# Designing a nanobody against a VapC family toxin

The target is a type II toxin-antitoxin system VapC family toxin from Verrucomicrobiaceae.

Target sequence: MILLDTDHISALQADGGAARDHLLRKMDASEDQDFAVTVISLEEQMRGWLAEIHGELDFTRQVGGYERLAGLTSFYSHWAVVGYTTKAASQTIQLKKAKVRIGTMDLKIASIAKSLNVLLLTANEKDFGQVPGLRRENWLR

Starting nanobody: QVQLVESGGGLVQAEGSLRLSCLVSGDSSNILFMGWYRQAPGKQREFVARIFGTGTTRYADSVRGRFTISKDNSKKTLYLQMGSLQPEDTAVYYCRLTIGRSYWGQGTQVTVSS

In silico complex, binder last:
Amino acid sequence: MILLDTDHISALQADGGAARDHLLRKMDASEDQDFAVTVISLEEQMRGWLAEIHGELDFTRQVGGYERLAGLTSFYSHWAVVGYTTKAASQTIQLKKAKVRIGTMDLKIASIAKSLNVLLLTANEKDFGQVPGLRRENWLR
Amino acid sequence: QVQLVESGGGLVQAEGSLRLSCLVSGDSSNILFMGWYRQAPGKQREFVARIFGTGTTRYADSVRGRFTISKDNSKKTLYLQMGSLQPEDTAVYYCRLTIGRSYWGQGTQVTVSS
Repeated sequence: MILLDTDHISALQADGGAARDHLLRKMDASEDQDFAVTVISLEEQMRGWLAEIHGELDFTRQVGGYERLAGLTSFYSHWAVVGYTTKAASQTIQLKKAKVRIGTMDLKIASIAKSLNVLLLTANEKDFGQVPGLRRENWLR
Repeated sequence: QVQLVESGGGLVQAEGSLRLSCLVSGDSSNILFMGWYRQAPGKQREFVARIFGTGTTRYADSVRGRFTISKDNSKKTLYLQMGSLQPEDTAVYYCRLTIGRSYWGQGTQVTVSS
């Protein structure tokens, strides 16, 4: 199993581009074809669209934000979505005790990946590089 | 739900041609890959050809130059044009569609006689 961070999911959702094409080529060439996402990435994308919708004063301009929010249900229905388990929560506690200073959502994604002992695909080396024993790669470049 | 139905298989003589079709039905937005795999009797299922959502194609070395993968988005159909067929191409051919998880068709038999 290989887990995608939110930046890799966003690249797949884009209409095109070099990062998307590179990611697709790497996914095609991978020996492991069991790709999954976390419920944390779903939460992050929902929060992003909710913030955009609520920041828009013109009700007519909110239409696009709600279309994107509804589109998340279709996108994620085609993925294995990995939950935040008790084992992942224990990893989160251990990382906080080890003074790993990254955002709470990233900490939970890292905790899920560590609890399953799987590869995480992320372009955020700065934050995830601080997590001890996390296997990670960047397939956007 | 996504369903894949292969057709166009059959019996053909060596050096002949066949065109396989795979009709995609159900929710098929955001397709990452579509492709063809084959399984000969007593062998493992092997990669044949793949087409990305971008239109870029990839082929197994054993079929390169003889087979052409294509799609028609308006008909929601994936194709495999097979030329210069050899007895070694005899297999069940499977359509695969990847959105996040993969979906497989039932397979269509291709038999190449010498």

All structures and binding outcomes here are computed predictions, not experimental measurements.

## Step 1: R96P

Binder Arg96 in CDR3 (numbered sequentially along the chain) becomes proline. The starting nanobody has no reliable position on the target, so its contacts are unknown. Predicted binding is reduced, and the mutation is dropped. The mutant's placement is also uncertain. Proline may disturb the backbone at the base of the loop.

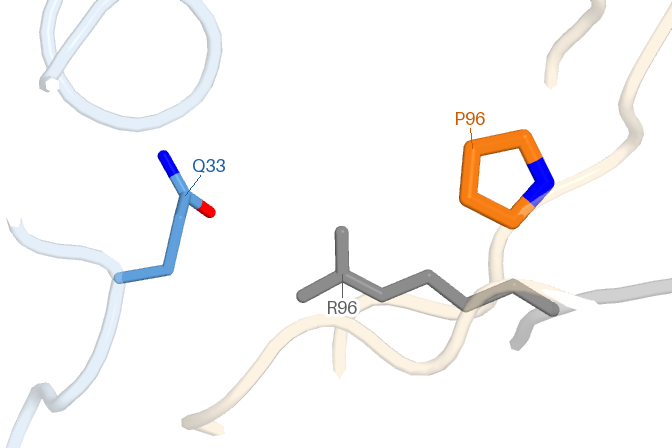
R96P near target Gln33, with the old side chain in gray, the new one in orange and the target residue in blue. In every panel, a dashed line is a polar contact in that particular model; only those that persist from model to model count as bonds in the text.

## Step 2: R58K

In CDR2, Arg58, with no assignable partner, becomes lysine. Predicted binding is essentially unchanged, so arginine stays. The swap conserves the positive charge and leaves the binding mode unresolved.

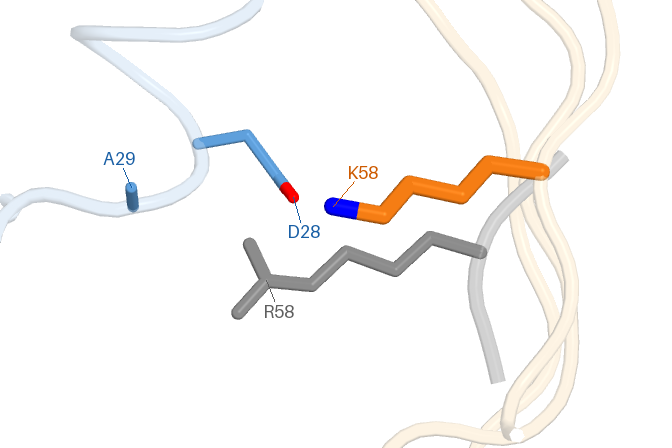
R58K with target Asp28 and Ala29.

## Step 3: D27S and I31M

In CDR1, Asp27 becomes serine and Ile31 becomes methionine. Neither has known contacts. The pair underperforms in silico and is discarded. Without a trustworthy complex, neither mutation can be singled out as the cause.

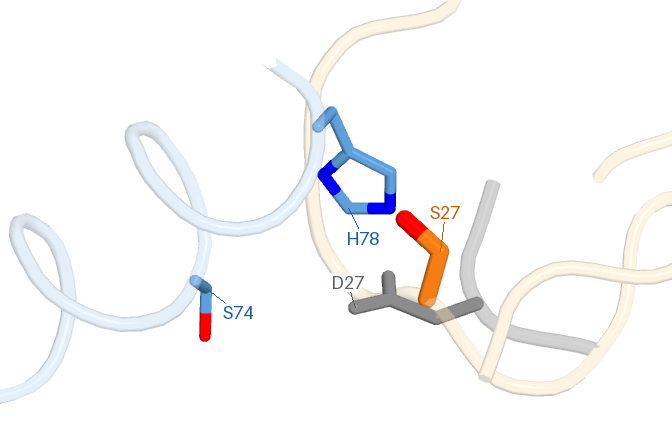
D27S with target Ser74 and His78.

## Step 4: S28T and R101L

Ser28 in CDR1 becomes threonine and Arg101 in CDR3 becomes leucine, again with no established contacts beforehand. Predicted binding stays about level, and neither mutation is kept.

Binder Thr28 finds no consistent partner. Leu101 rests against target His78, Trp79 and Ala80, and its backbone hydrogen-bonds to that of His78. Definable contacts alone evidently do not guarantee a better predicted binder.

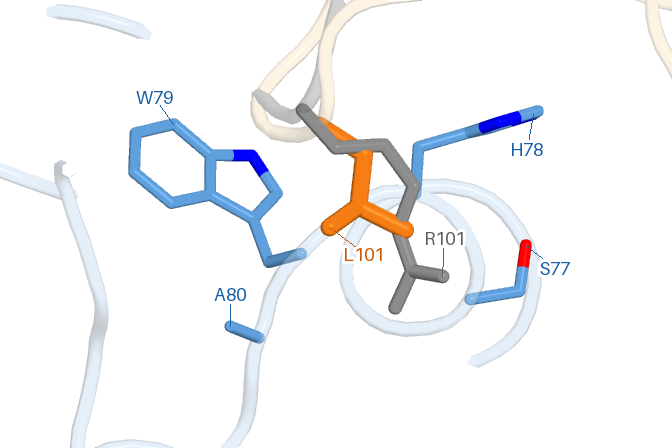
R101L with target Ser77, His78, Trp79 and Ala80.

## Step 5: R58V

Binder Arg58, its partners still unknown, becomes a small, uncharged valine. The modelled interaction is about as strong as before, so the starting nanobody remains the best design so far. The complex is too uncertain to show what the charge contributes.

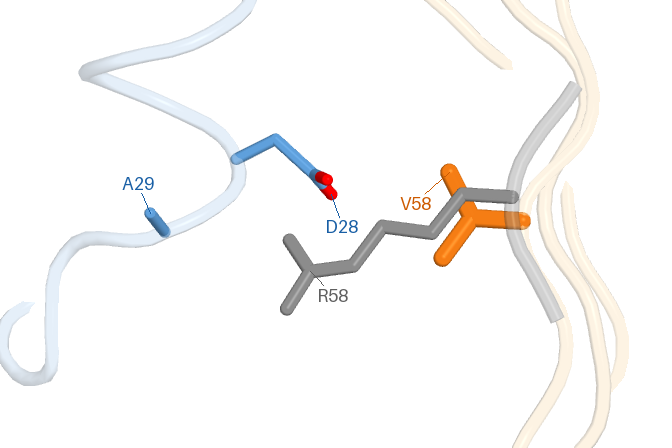
R58V with target Asp28 and Ala29.

## Step 6: Y103N

Tyr103 in CDR3, also without assignable contacts, becomes asparagine. The result is a poorer predicted binder, and tyrosine stays. The aromatic ring may support the loop or meet the target, but no dependable structure settles this.

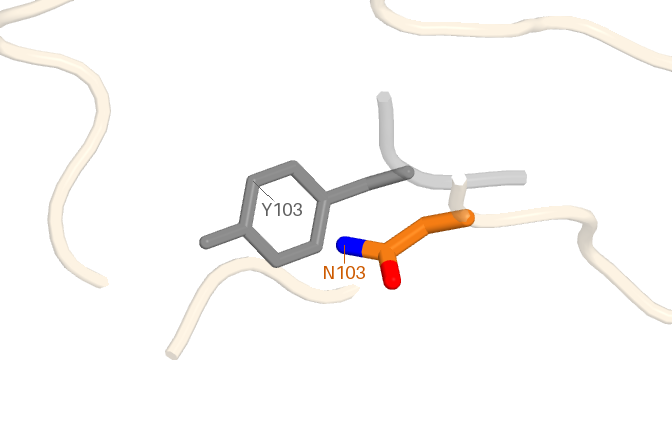
Y103N with the old binder laid onto the new pose and no target residue near enough to draw.

## Step 7: F52L

Phe52 in CDR2, whose contacts are likewise undefined, becomes leucine. Predicted binding is improved, making this the best design so far.

Leu52 lies against target Leu24, Arg25 and Asp28, along one face of a helix. Leucine is still hydrophobic but smaller than phenylalanine, and it may fit between these side chains more easily than a rigid ring.

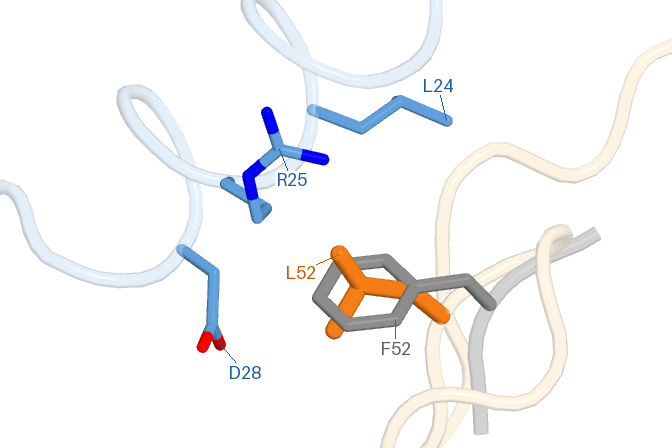
F52L with target Leu24, Arg25 and Asp28.

## Step 8: T56E

With Leu52 in place, Thr56 in CDR2 becomes glutamate. The threonine makes no lasting contact with the target. The modelled interaction gets much stronger, and the mutation is carried forward.

Glu56 lies against target Arg25 and forms a salt bridge with it. Greater reach and a complementary charge probably explain the gain. Other contacts shift too: binder Thr54 takes over from Leu52 against target Leu24, while binder Asp27 and Arg50 stop packing against target His78 and Asp28, respectively.

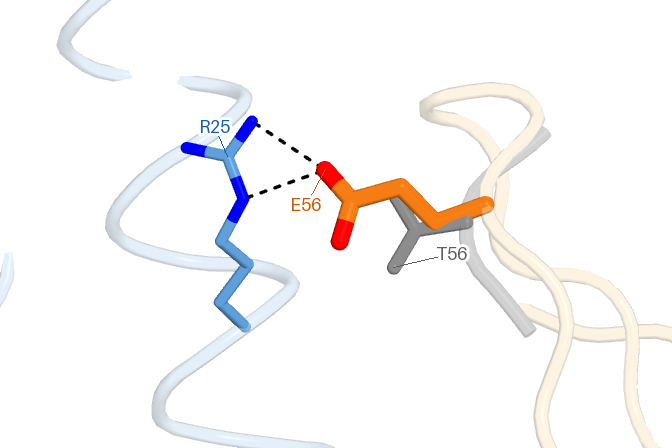
T56E with target Arg25.

## Step 9: R101L and Y103Q

In CDR3, Arg101 becomes leucine and Tyr103 becomes glutamine. Arg101 hydrogen-bonds to the backbone of target Ser77 and Trp79, pairs backbone to backbone with His78, and leans on His78 and Trp79. Tyr103 touches and hydrogen-bonds to the same histidine. Predicted binding is sharply reduced, and both mutations are rejected.

Leu101 keeps the packing and backbone pairing, but its side chain cannot donate hydrogen bonds. Gln103 has no stable contact. Either loss could matter, and although R101L appeared in the neutral pair of step 4, that comparison was against a design with no settled interface.

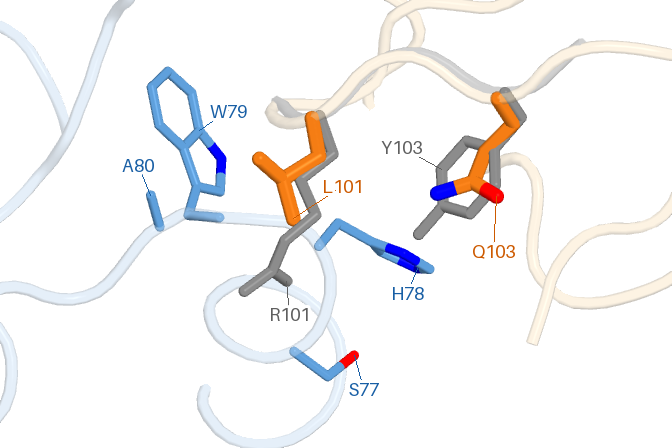
R101L and Y103Q with target Ser77, His78, Trp79 and Ala80.

## Step 10: G53Q

Gly53 in CDR2, which only grazes target Arg20 and Leu24, becomes glutamine. The variant underperforms in silico, so glycine stays.

Gln53 hydrogen-bonds to target Arg20 and binder Arg50 regains its packing against target Asp28, but binder Thr54 comes off target Leu24. The long side chain may displace the loop, costing more than its hydrogen bond returns.

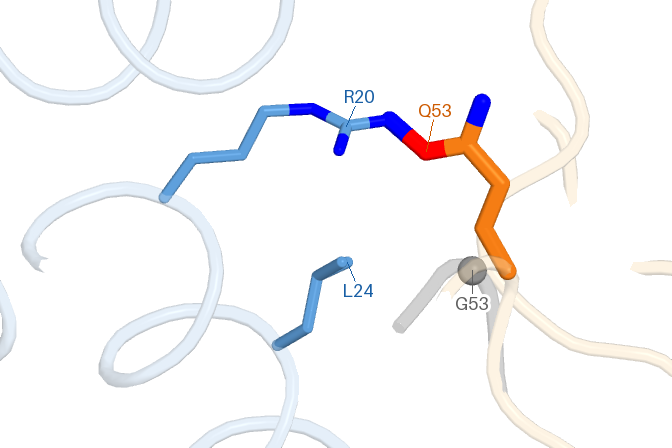
G53Q with target Arg20 and Leu24.

## Step 11: N30Y and I99L

Asn30 in CDR1, which touches target Phe75, becomes tyrosine. Ile99 in CDR3, which touches target His78, becomes leucine. Together they give a better predicted binder, and both join the best design so far.

Tyr30 spans target Gln13 and Phe75. Leu99 stays against target His78 and adds a hydrogen bond from its backbone to Trp79. The backbones of binder Asp27 and Gly53 also gain hydrogen bonds to target His78 and Arg20, respectively. A broader ring and different branching may seat the loops more closely, though the two contributions cannot be separated.

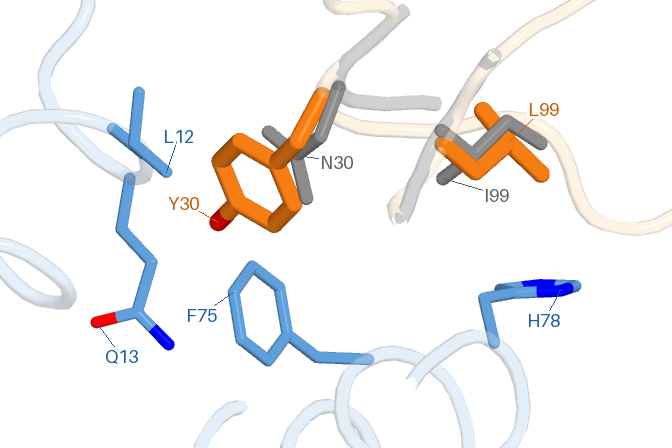
N30Y and I99L with target Leu12, Gln13, Phe75 and His78.

## Step 12: L52A and R58N

Binder Leu52, lying against target Arg25 and Asp28, becomes alanine. Binder Arg58, now salt-bridged to that aspartate, becomes asparagine. The modelled interaction gets far weaker, and the pair is discarded.

Ala52 loses steady contact, and Asn58 merely brushes target Asp28. Binder Gly53 loses its bond to target Arg20 and binder Thr54 leaves target Leu24, although binder Arg50 gains packing against the aspartate. Lost bulk and lost charge are both plausible causes. The earlier tolerance at position 58, seen without a defined binding mode, need not apply here.

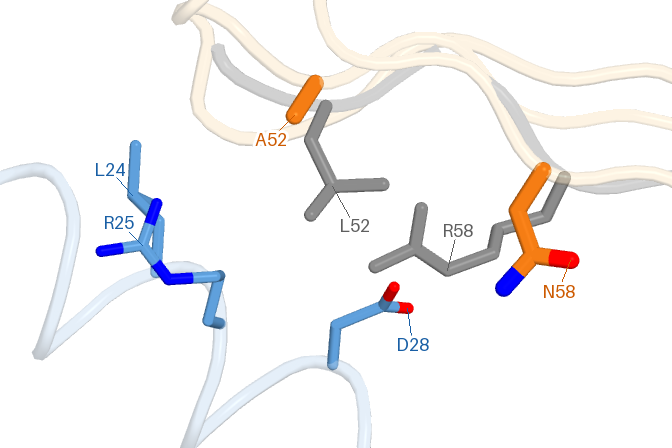
L52A and R58N with target Leu24, Arg25 and Asp28.

## Step 13: L99T

Binder Leu99, which sits against target His78 and bonds through its backbone to Trp79, becomes threonine. This is a much poorer predicted binder, so leucine is retained.

Thr99 keeps those contacts and adds a hydrogen bond to the His78 backbone. Elsewhere, binder Tyr30 trades target Gln13 for Ser74, the backbone bonds from binder Asp27 and Gly53 disappear, and binder Arg50 bonds to the backbone of target Asp28. A smaller, polar residue probably covers the histidine less well and shifts how the nanobody sits.

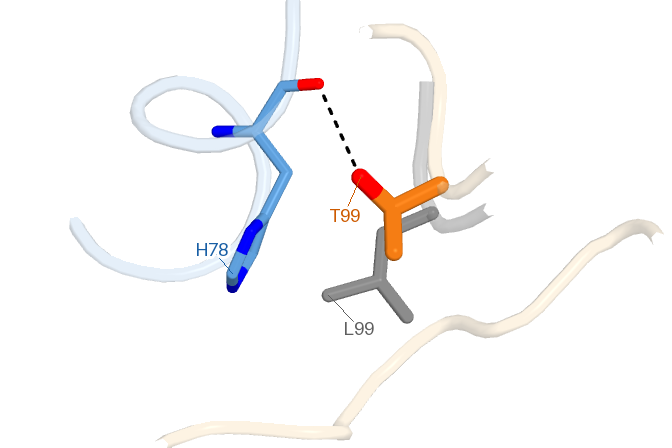
L99T with target His78.

## Step 14: G53A

Binder Gly53, whose backbone now hydrogen-bonds to target Arg20, becomes alanine. Predicted binding is practically unchanged, and glycine is kept.

Ala53 loses that bond and only skims target Arg20 and Leu24. The bond therefore seems dispensable, and the loop appears to accommodate a methyl group more readily than a glutamine side chain.

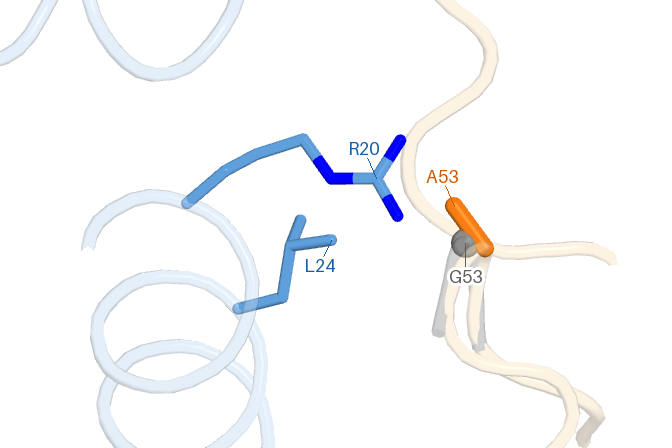
G53A with target Arg20 and Leu24.

## Step 15: L99S

Binder Leu99, still contacting target His78 and Trp79, becomes serine. The mutant underperforms badly in silico and is not kept.

Ser99 preserves those contacts and hydrogen-bonds to His78. As with threonine, however, binder Tyr30 leaves target Gln13, and binder Asp27 and Gly53 lose their backbone bonds. The repeated pattern suggests that a hydroxyl group cannot replace hydrophobic bulk here.

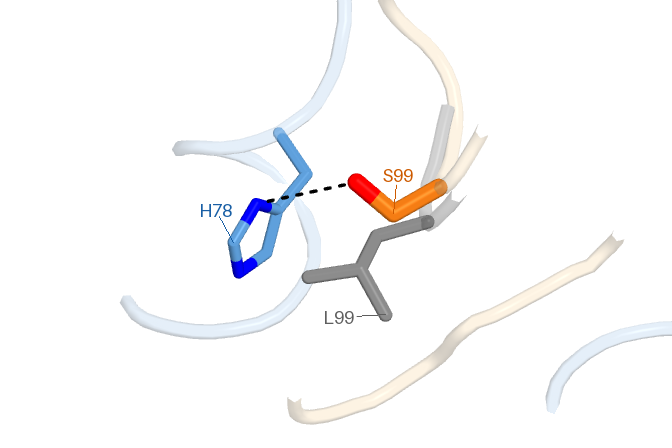
L99S with target His78.

## The resulting design

The best design overall carries N30Y, F52L, T56E and I99L. It is a far better predicted binder than the starting nanobody, and its interface is modelled with confidence.

Final sequence: QVQLVESGGGLVQAEGSLRLSCLVSGDSSYILFMGWYRQAPGKQREFVARILGTGETRYADSVRGRFTISKDNSKKTLYLQMGSLQPEDTAVYYCRLTLGRSYWGQGTQVTVSS

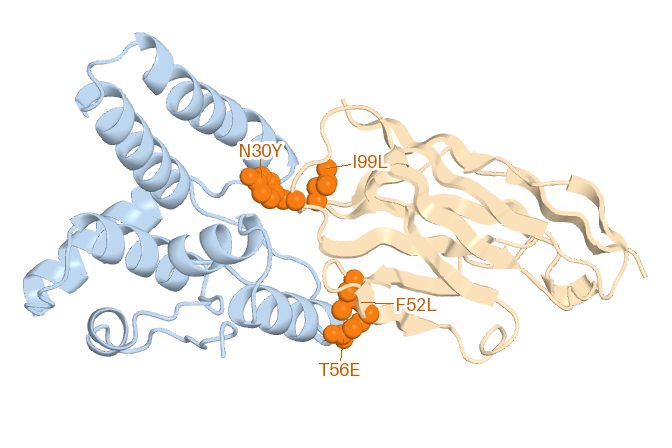
The whole final complex, with the target in pale blue, the binder in pale orange and the mutated side chains as orange spheres.

## What this target wants from a binder

Along the target's helical stretch from Arg20 to Asp28, the predictions favor hydrophobic packing bordered by complementary charges. Binder Leu52 and Glu56, the partner of target Arg25, each have support from a single mutation. In the final model, binder Arg50 and Arg58 form salt bridges with target Asp28, while binder Leu32, Phe33 and Thr54, which are never varied, gather around target Leu24. Binder position 53 is best kept small, as glycine or alanine.

Around target His78, the predictions favor a bulky aliphatic residue at binder position 99, with Asp27, Arg101 and Tyr103 supplying hydrogen bonds. Aromatic Tyr30, favored together with Leu99, covers target Gln13 and Phe75.

The models argue against small polar residues at binder position 99, glutamine at 53, proline at 96 and asparagine at 103. They also disfavor the pairs D27S with I31M, L52A with R58N, and R101L with Y103Q. An added hydrogen bond is not expected to help when it unsettles the surrounding packing.